User: The target is an acetyltransferase from Proteus hauseri.

Target sequence: MKKKNFTFEHITANDWLFFHDLYISQNVMKYISGVMTEEQIKEAFESRLPIWNIHSTHWLCMVIRNEKKAPMGLIGLKIVESQAEEQGITAEVGFIIEPQYAGQGLATKALMSMLVDERFKLITRFIAVVTAGNLASEQVLKKSGFTFKDITKENYLINNVLYDDHNYELLR

Starting binder: MSEEEVIRRLRIYFRFGRGFAFASVRFGGKVYVFYMDPPRGLSREEIEERLREEAEAFIREILEEERRR

Modelled complex:
Amino acid sequence: MKKKNFTFEHITANDWLFFHDLYISQNVMKYISGVMTEEQIKEAFESRLPIWNIHSTHWLCMVIRNEKKAPMGLIGLKIVESQAEEQGITAEVGFIIEPQYAGQGLATKALMSMLVDERFKLITRFIAVVTAGNLASEQVLKKSGFTFKDITKENYLINNVLYDDHNYELLR
Amino acid sequence: MSEEEVIRRLRIYFRFGRGFAFASVRFGGKVYVFYMDPPRGLSREEIEERLREEAEAFIREILEEERRR
Repeated sequence: MKKKNFTFEHITANDWLFFHDLYISQNVMKYISGVMTEEQIKEAFESRLPIWNIHSTHWLCMVIRNEKKAPMGLIGLKIVESQAEEQGITAEVGFIIEPQYAGQGLATKALMSMLVDERFKLITRFIAVVTAGNLASEQVLKKSGFTFKDITKENYLINNVLYDDHNYELLR
Repeated sequence: MSEEEVIRRLRIYFRFGRGFAFASVRFGGKVYVFYMDPPRGLSREEIEERLREEAEAFIREILEEERRR
């Protein structure tokens, strides 16, 4: 049996260069955002630094590292507003895998591993929003147990083009 | 707390998917994930035992590294 492992832990200030390199890469970000200014990238990074708990309104952002401690991507979630009278908590999940590690099932394994973390046991509904055309992310969601729910037409602007959002859900 | 007590207290979660199995454990503020392509012929219990052994051995190595500091 070949040893294979990875870790994820909360992003810190020391992760700036990795975060920045991901966010300036158009191949990585083409279905996530348009070209961001340096100020926008810095704001996104800084918004993810605070300590997170189930009552937080910012993204929990964790760095995925291999056994040699090299960063391979980002994974996380954000608590979102639940429907009125909903008993459980809803969270939106997100992930970004560096291209050199893509196509190896890493995102699926990381997402499935995050979902079983005891910190999230009160979350009963996970959602994910995928820009239309991002087939790789849709496959990760399906393999992780998410189900396609609906489409929000022309909902997101990337580089002056409106894209549909494909909405996914996992109930537990 | 002794090394053996720490190991005994580990909470390890197992998950099985198509063509893979993994164990995850939260320790020292990190989540460690160990995964394998399960050989044919192993029961779920045998796969879990192998993954548990891998996870425990790895955490022992961390504890021993910390003791050397």

Model: No binding has been measured; all structures and outcomes here are computed predictions.

User: Does K30->E, in the binder's third strand, hurt binding?

Model: Yes, it is predicted to hurt. Neither version has a reliable position on the target, so contacts cannot explain why. The starting binder stays.

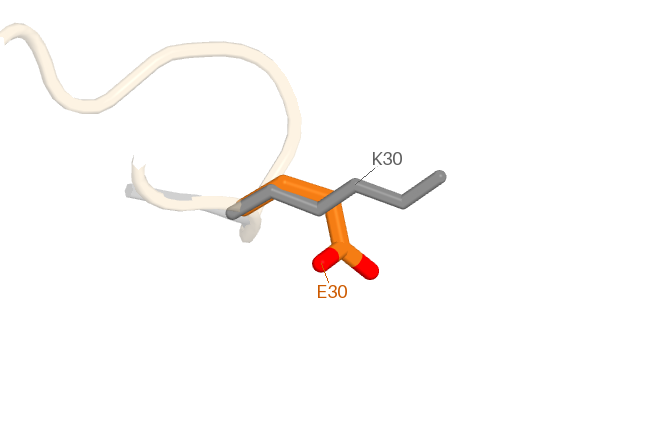
K30->E, with the old binder overlaid on the new pose, the old side chain gray and the new one orange; target residues, otherwise blue, are too distant to draw. Only one of the repeated predictions is pictured each time, with dashes for its possible hydrogen bonds; a bond that most other predictions lack is treated as absent in the text.

User: Suppose we put E54->S into the second helix. Gain, loss, or no real change?

Model: A predicted loss, so it is dropped. The binder's placement remains too uncertain to interpret.

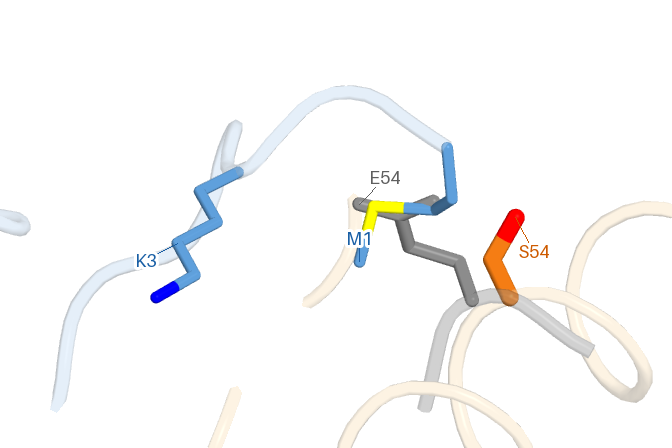
E54->S, with target M1 and K3.

User: Briefly, how does F20->R, in the second strand, change binding?

Model: It erodes predicted binding, again with no dependable pose to explain it. F20 stays.

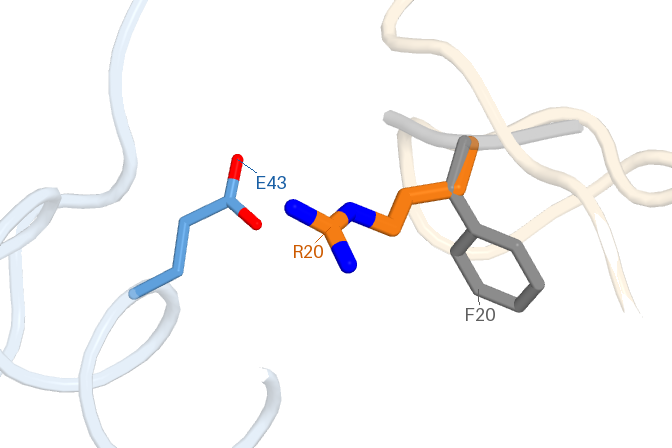
F20->R, with target E43 and the old binder overlaid on the new pose.

User: Would you keep or drop Y35->W, in the third strand?

Model: Keep it; predicted binding improves. The previously unsettled binder now has a defined pose, with W35 resting against target K4, F6 and K109. The larger ring probably offers more surface to the phenylalanine and the lysines' hydrocarbon stems. This candidate becomes the best design so far.

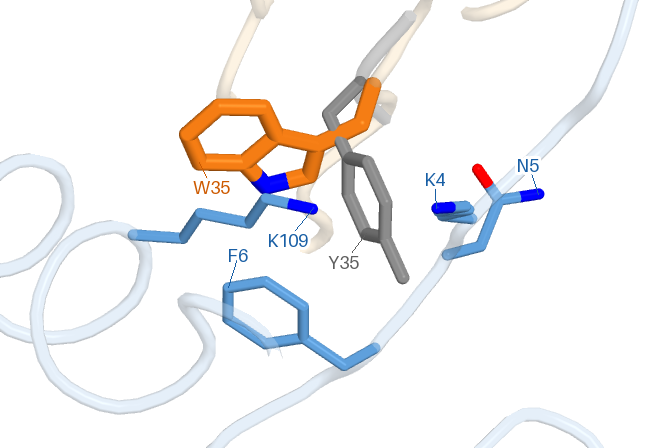
Y35->W, with target K4, N5, F6 and K109.

User: Does pairing R26->M in the second strand with R50->V in the second helix hurt?

Model: No, predicted binding is essentially unchanged. Methionine lies against target R119 as arginine did, without the like charge, while neither residue at binder position 50 makes lasting contact. New contacts with target M1, K2 and N5 bring no net benefit, and neither edit is kept.

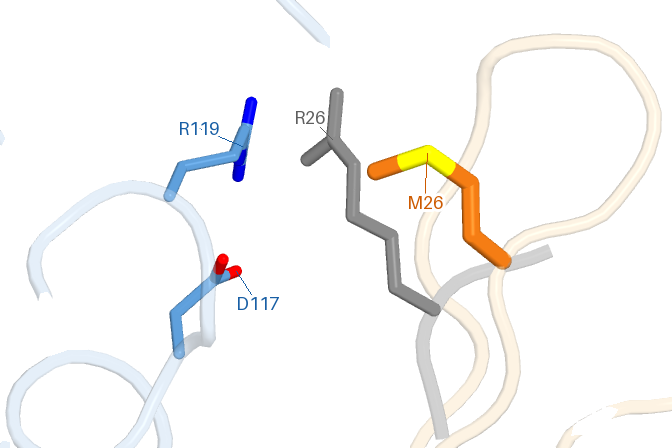
R26->M, with target D117 and R119.

User: Say we introduce V31->T in the third strand. Gain, loss, or neither?

Model: No real change is predicted. Threonine preserves valine's backbone hydrogen bond and packing with target F8, and adds a hydrogen bond to target D117. Binder W35 gains contacts with target M112 and S113, while binder R15 loses M112. Extra hydrogen bonds need not pay, perhaps because they replace bonds to water. The candidate is set aside.

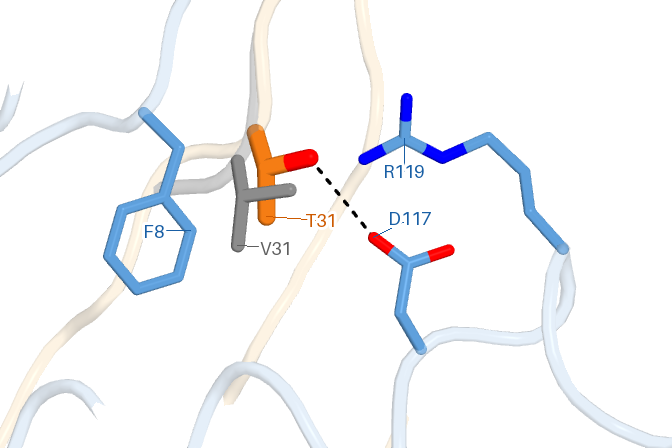
V31->T, with target F8, D117 and R119.

User: How does binding change if V31->T comes with the loop edit R18->E?

Model: The pair boosts predicted binding, and both edits join the best design so far. T31 makes the same contacts as in the previous candidate, so the difference points to R18->E, alone or in combination. Neither R18 nor E18 holds a target contact; a longer-range charge effect is one possibility.

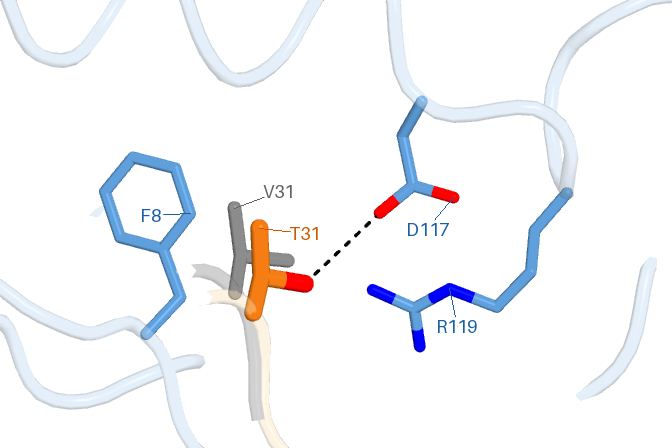
V31->T in the paired candidate, with target F8, D117 and R119.

User: Keep or drop a candidate with R26->F and K30->R?

Model: Keep both; predicted binding improves greatly. Binder F26 sits against target R119 without the old charge repulsion. Binder R30 retains lysine's salt bridge to target E9 and also reaches T7, though it nears the target's positive K69. Contacts around target V116 and E118 rearrange too. Either edit could be responsible.

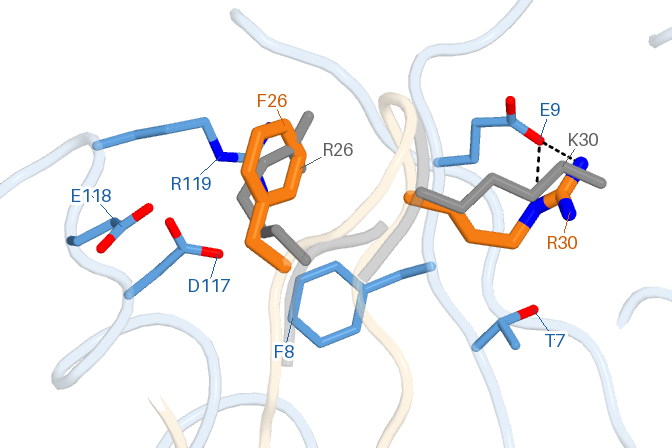
R26->F and K30->R, with target T7, E9 and R119 among their neighbours.

User: Does Y13->R in the first strand, together with F26->R, hurt binding?

Model: Yes, badly, in the prediction. Binder position 13 trades packing against target V116 and E118 for a salt bridge to E118, and R26 again puts a positive charge beside target R119. Binder S24 also loses its hydrogen bond to target S113. Lost aromatic packing and renewed repulsion may both matter. Neither edit stays.

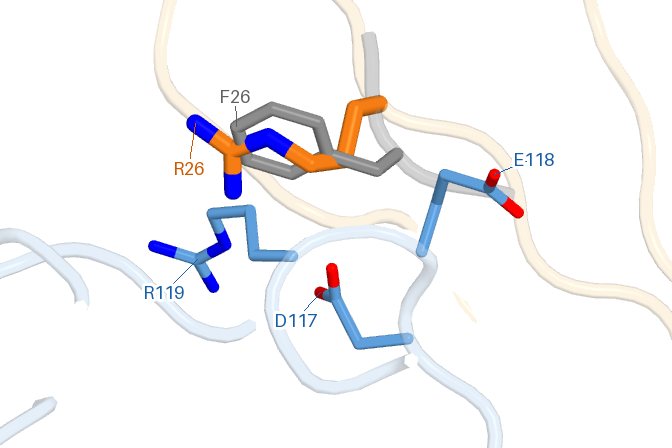
F26->R, with target D117, E118 and R119.

User: Suppose we make R30->E. Gain, loss, or no real change?

Model: A large predicted loss, so R30 stays. The salt bridge to target E9 and the contact with T7 disappear, and glutamate sets its negative charge next to E9, which probably repels it.

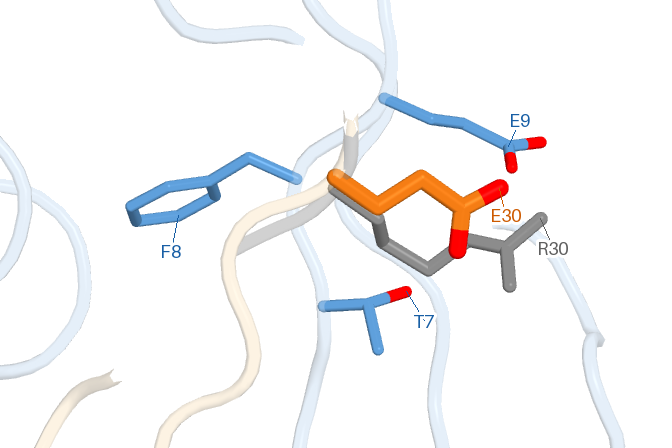
R30->E, with target T7, F8 and E9.

User: What do Y32->Q, in the third strand, and E54->Q do together?

Model: They sharply erode predicted binding and are discarded. Q32 still touches target T7 and adds hydrogen bonds to N5 and the F6 backbone, while Q54 loses glutamate's glancing contact with target K3 and K4. Removing an aromatic ring, or a negative charge near lysines, may outweigh the new bonds, but the two effects cannot be separated.

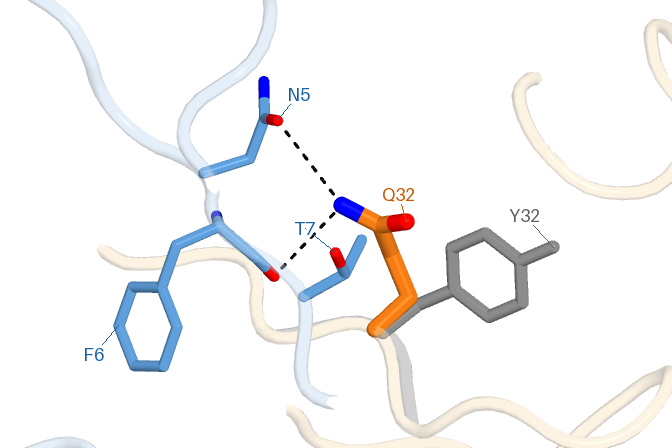
Y32->Q, with target N5, F6 and T7.

User: Would you keep or drop R15->M, in the first strand?

Model: Drop it; predicted binding suffers. Methionine keeps the contact with target V116 and adds M112, while binder R11 comes away from target E118. These contacts do not clearly explain the decline.

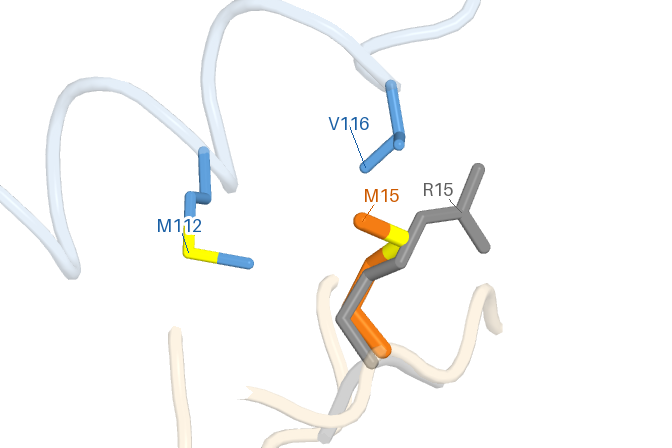
R15->M, with target M112 and V116.

User: Does S24->A, in the second strand, hurt?

Model: Yes, it is predicted to hurt a great deal, so S24 stays. Serine hydrogen-bonds to target S113, whereas alanine lacks the hydroxyl and only grazes target V116. Binder F20 also loses target K109, suggesting that this small polar link helps seat the sheet against the target's helix.

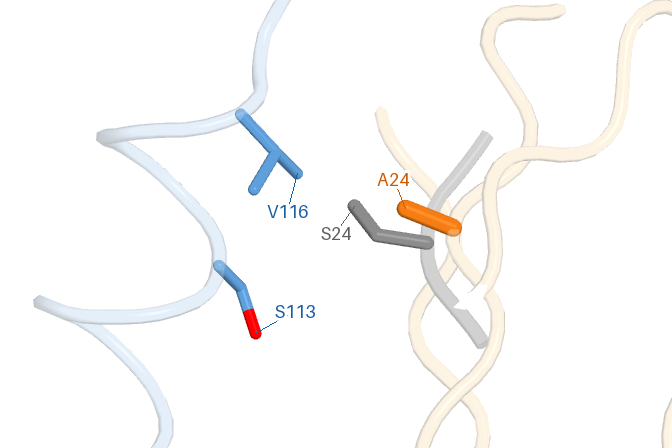
S24->A, with target S113 and V116.

User: Say we try R30->Q. Gain, loss, or neither?

Model: A large predicted loss, and the edit is dropped. Glutamine still touches target E9 but forms no salt bridge and misses T7. Since a neutral residue also does poorly, arginine's charge and reach both seem useful here.

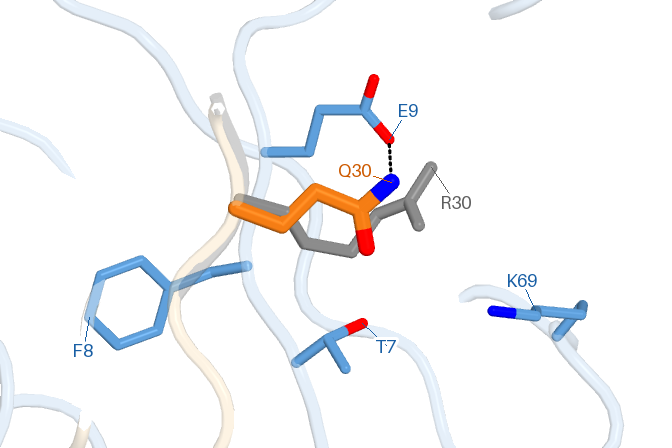
R30->Q, with target T7, F8, E9 and K69.

User: How does E18->I change binding?

Model: It greatly weakens predicted binding, so E18 stays. In the best design so far, glutamate just brushes target K143; isoleucine holds no contact, and binder R11, R15 and F20 lose packing. Attraction to K143 would fit glutamate's advantage over both arginine and isoleucine, though the evidence is thin.

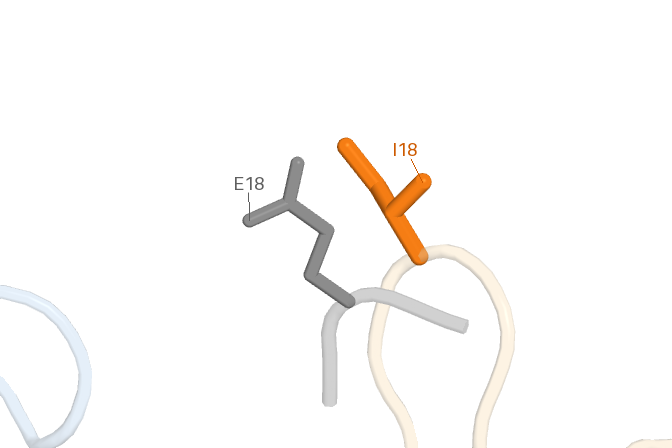
E18->I, with the old binder overlaid on the new pose and no target residue near enough to draw.

User: Keep or drop F34->V, in the third strand?

Model: Keep it; predicted binding improves. Phenylalanine leans on target N5, whereas valine only skims K4 and N5. However, the binder's second helix now engages: F58 meets target N5 and T7, and E61 forms a salt bridge with target K3. The smaller, strand-friendly side chain may make room for that helix.

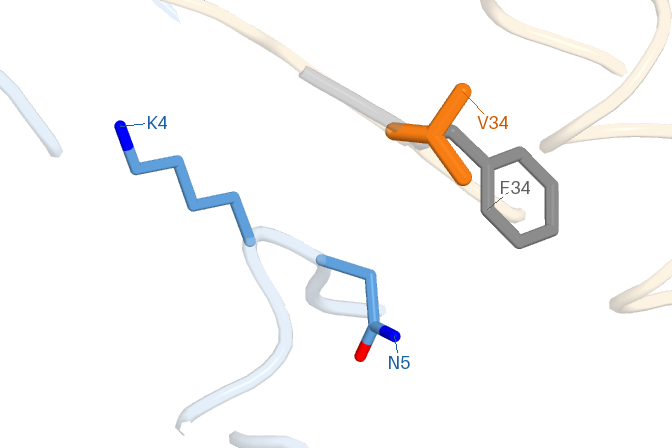
F34->V, with target K4 and N5.

User: Which design is best overall?

Model: That candidate, carrying R18->E, R26->F, K30->R, V31->T, F34->V and Y35->W. It is predicted to bind far better than the start, with a confidently modelled interface.

Its sequence: MSEEEVIRRLRIYFRFGEGFAFASVFFGGRTYVVWMDPPRGLSREEIEERLREEAEAFIREILEEERRR

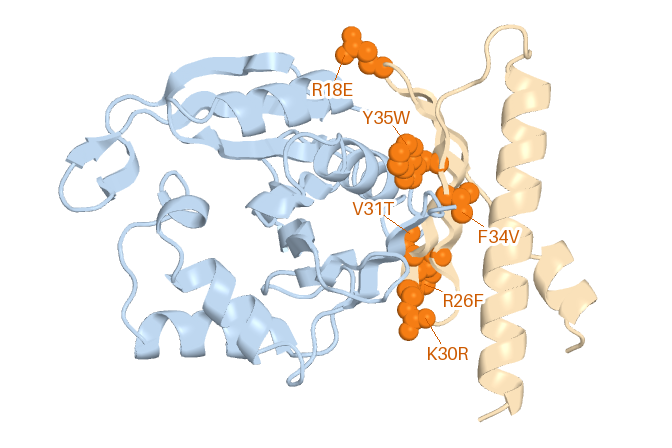
The final complex, with the target pale blue, the binder pale orange and side chains that differ from the start as orange spheres.

User: What does this target want from a binder?

Model: The predictions favor a strand that pairs with the target's backbone, through binder T31, V33 and W35 opposite target F8, F6 and K4. Along it, they favor a large aromatic at 35, arginine at 30 facing target E9, and a compact residue at 34, which seems to let binder F58 and E61 reach the target.

On the binder's neighbouring strands, they favor aromatics at 13, 20 and 22 over the target's T108 to V116 stretch, a hydroxyl at 24 for target S113, and arginine at 15. Glutamate is preferred at binder position 18. Support for binder Y13, F26 and Y32 comes only from paired edits.

They disfavor a neutral or acidic replacement for binder R30, loss of the S24 hydroxyl or the E18 charge, and probably a positive charge beside target R119 or trading interface aromatics for extra polar bonds.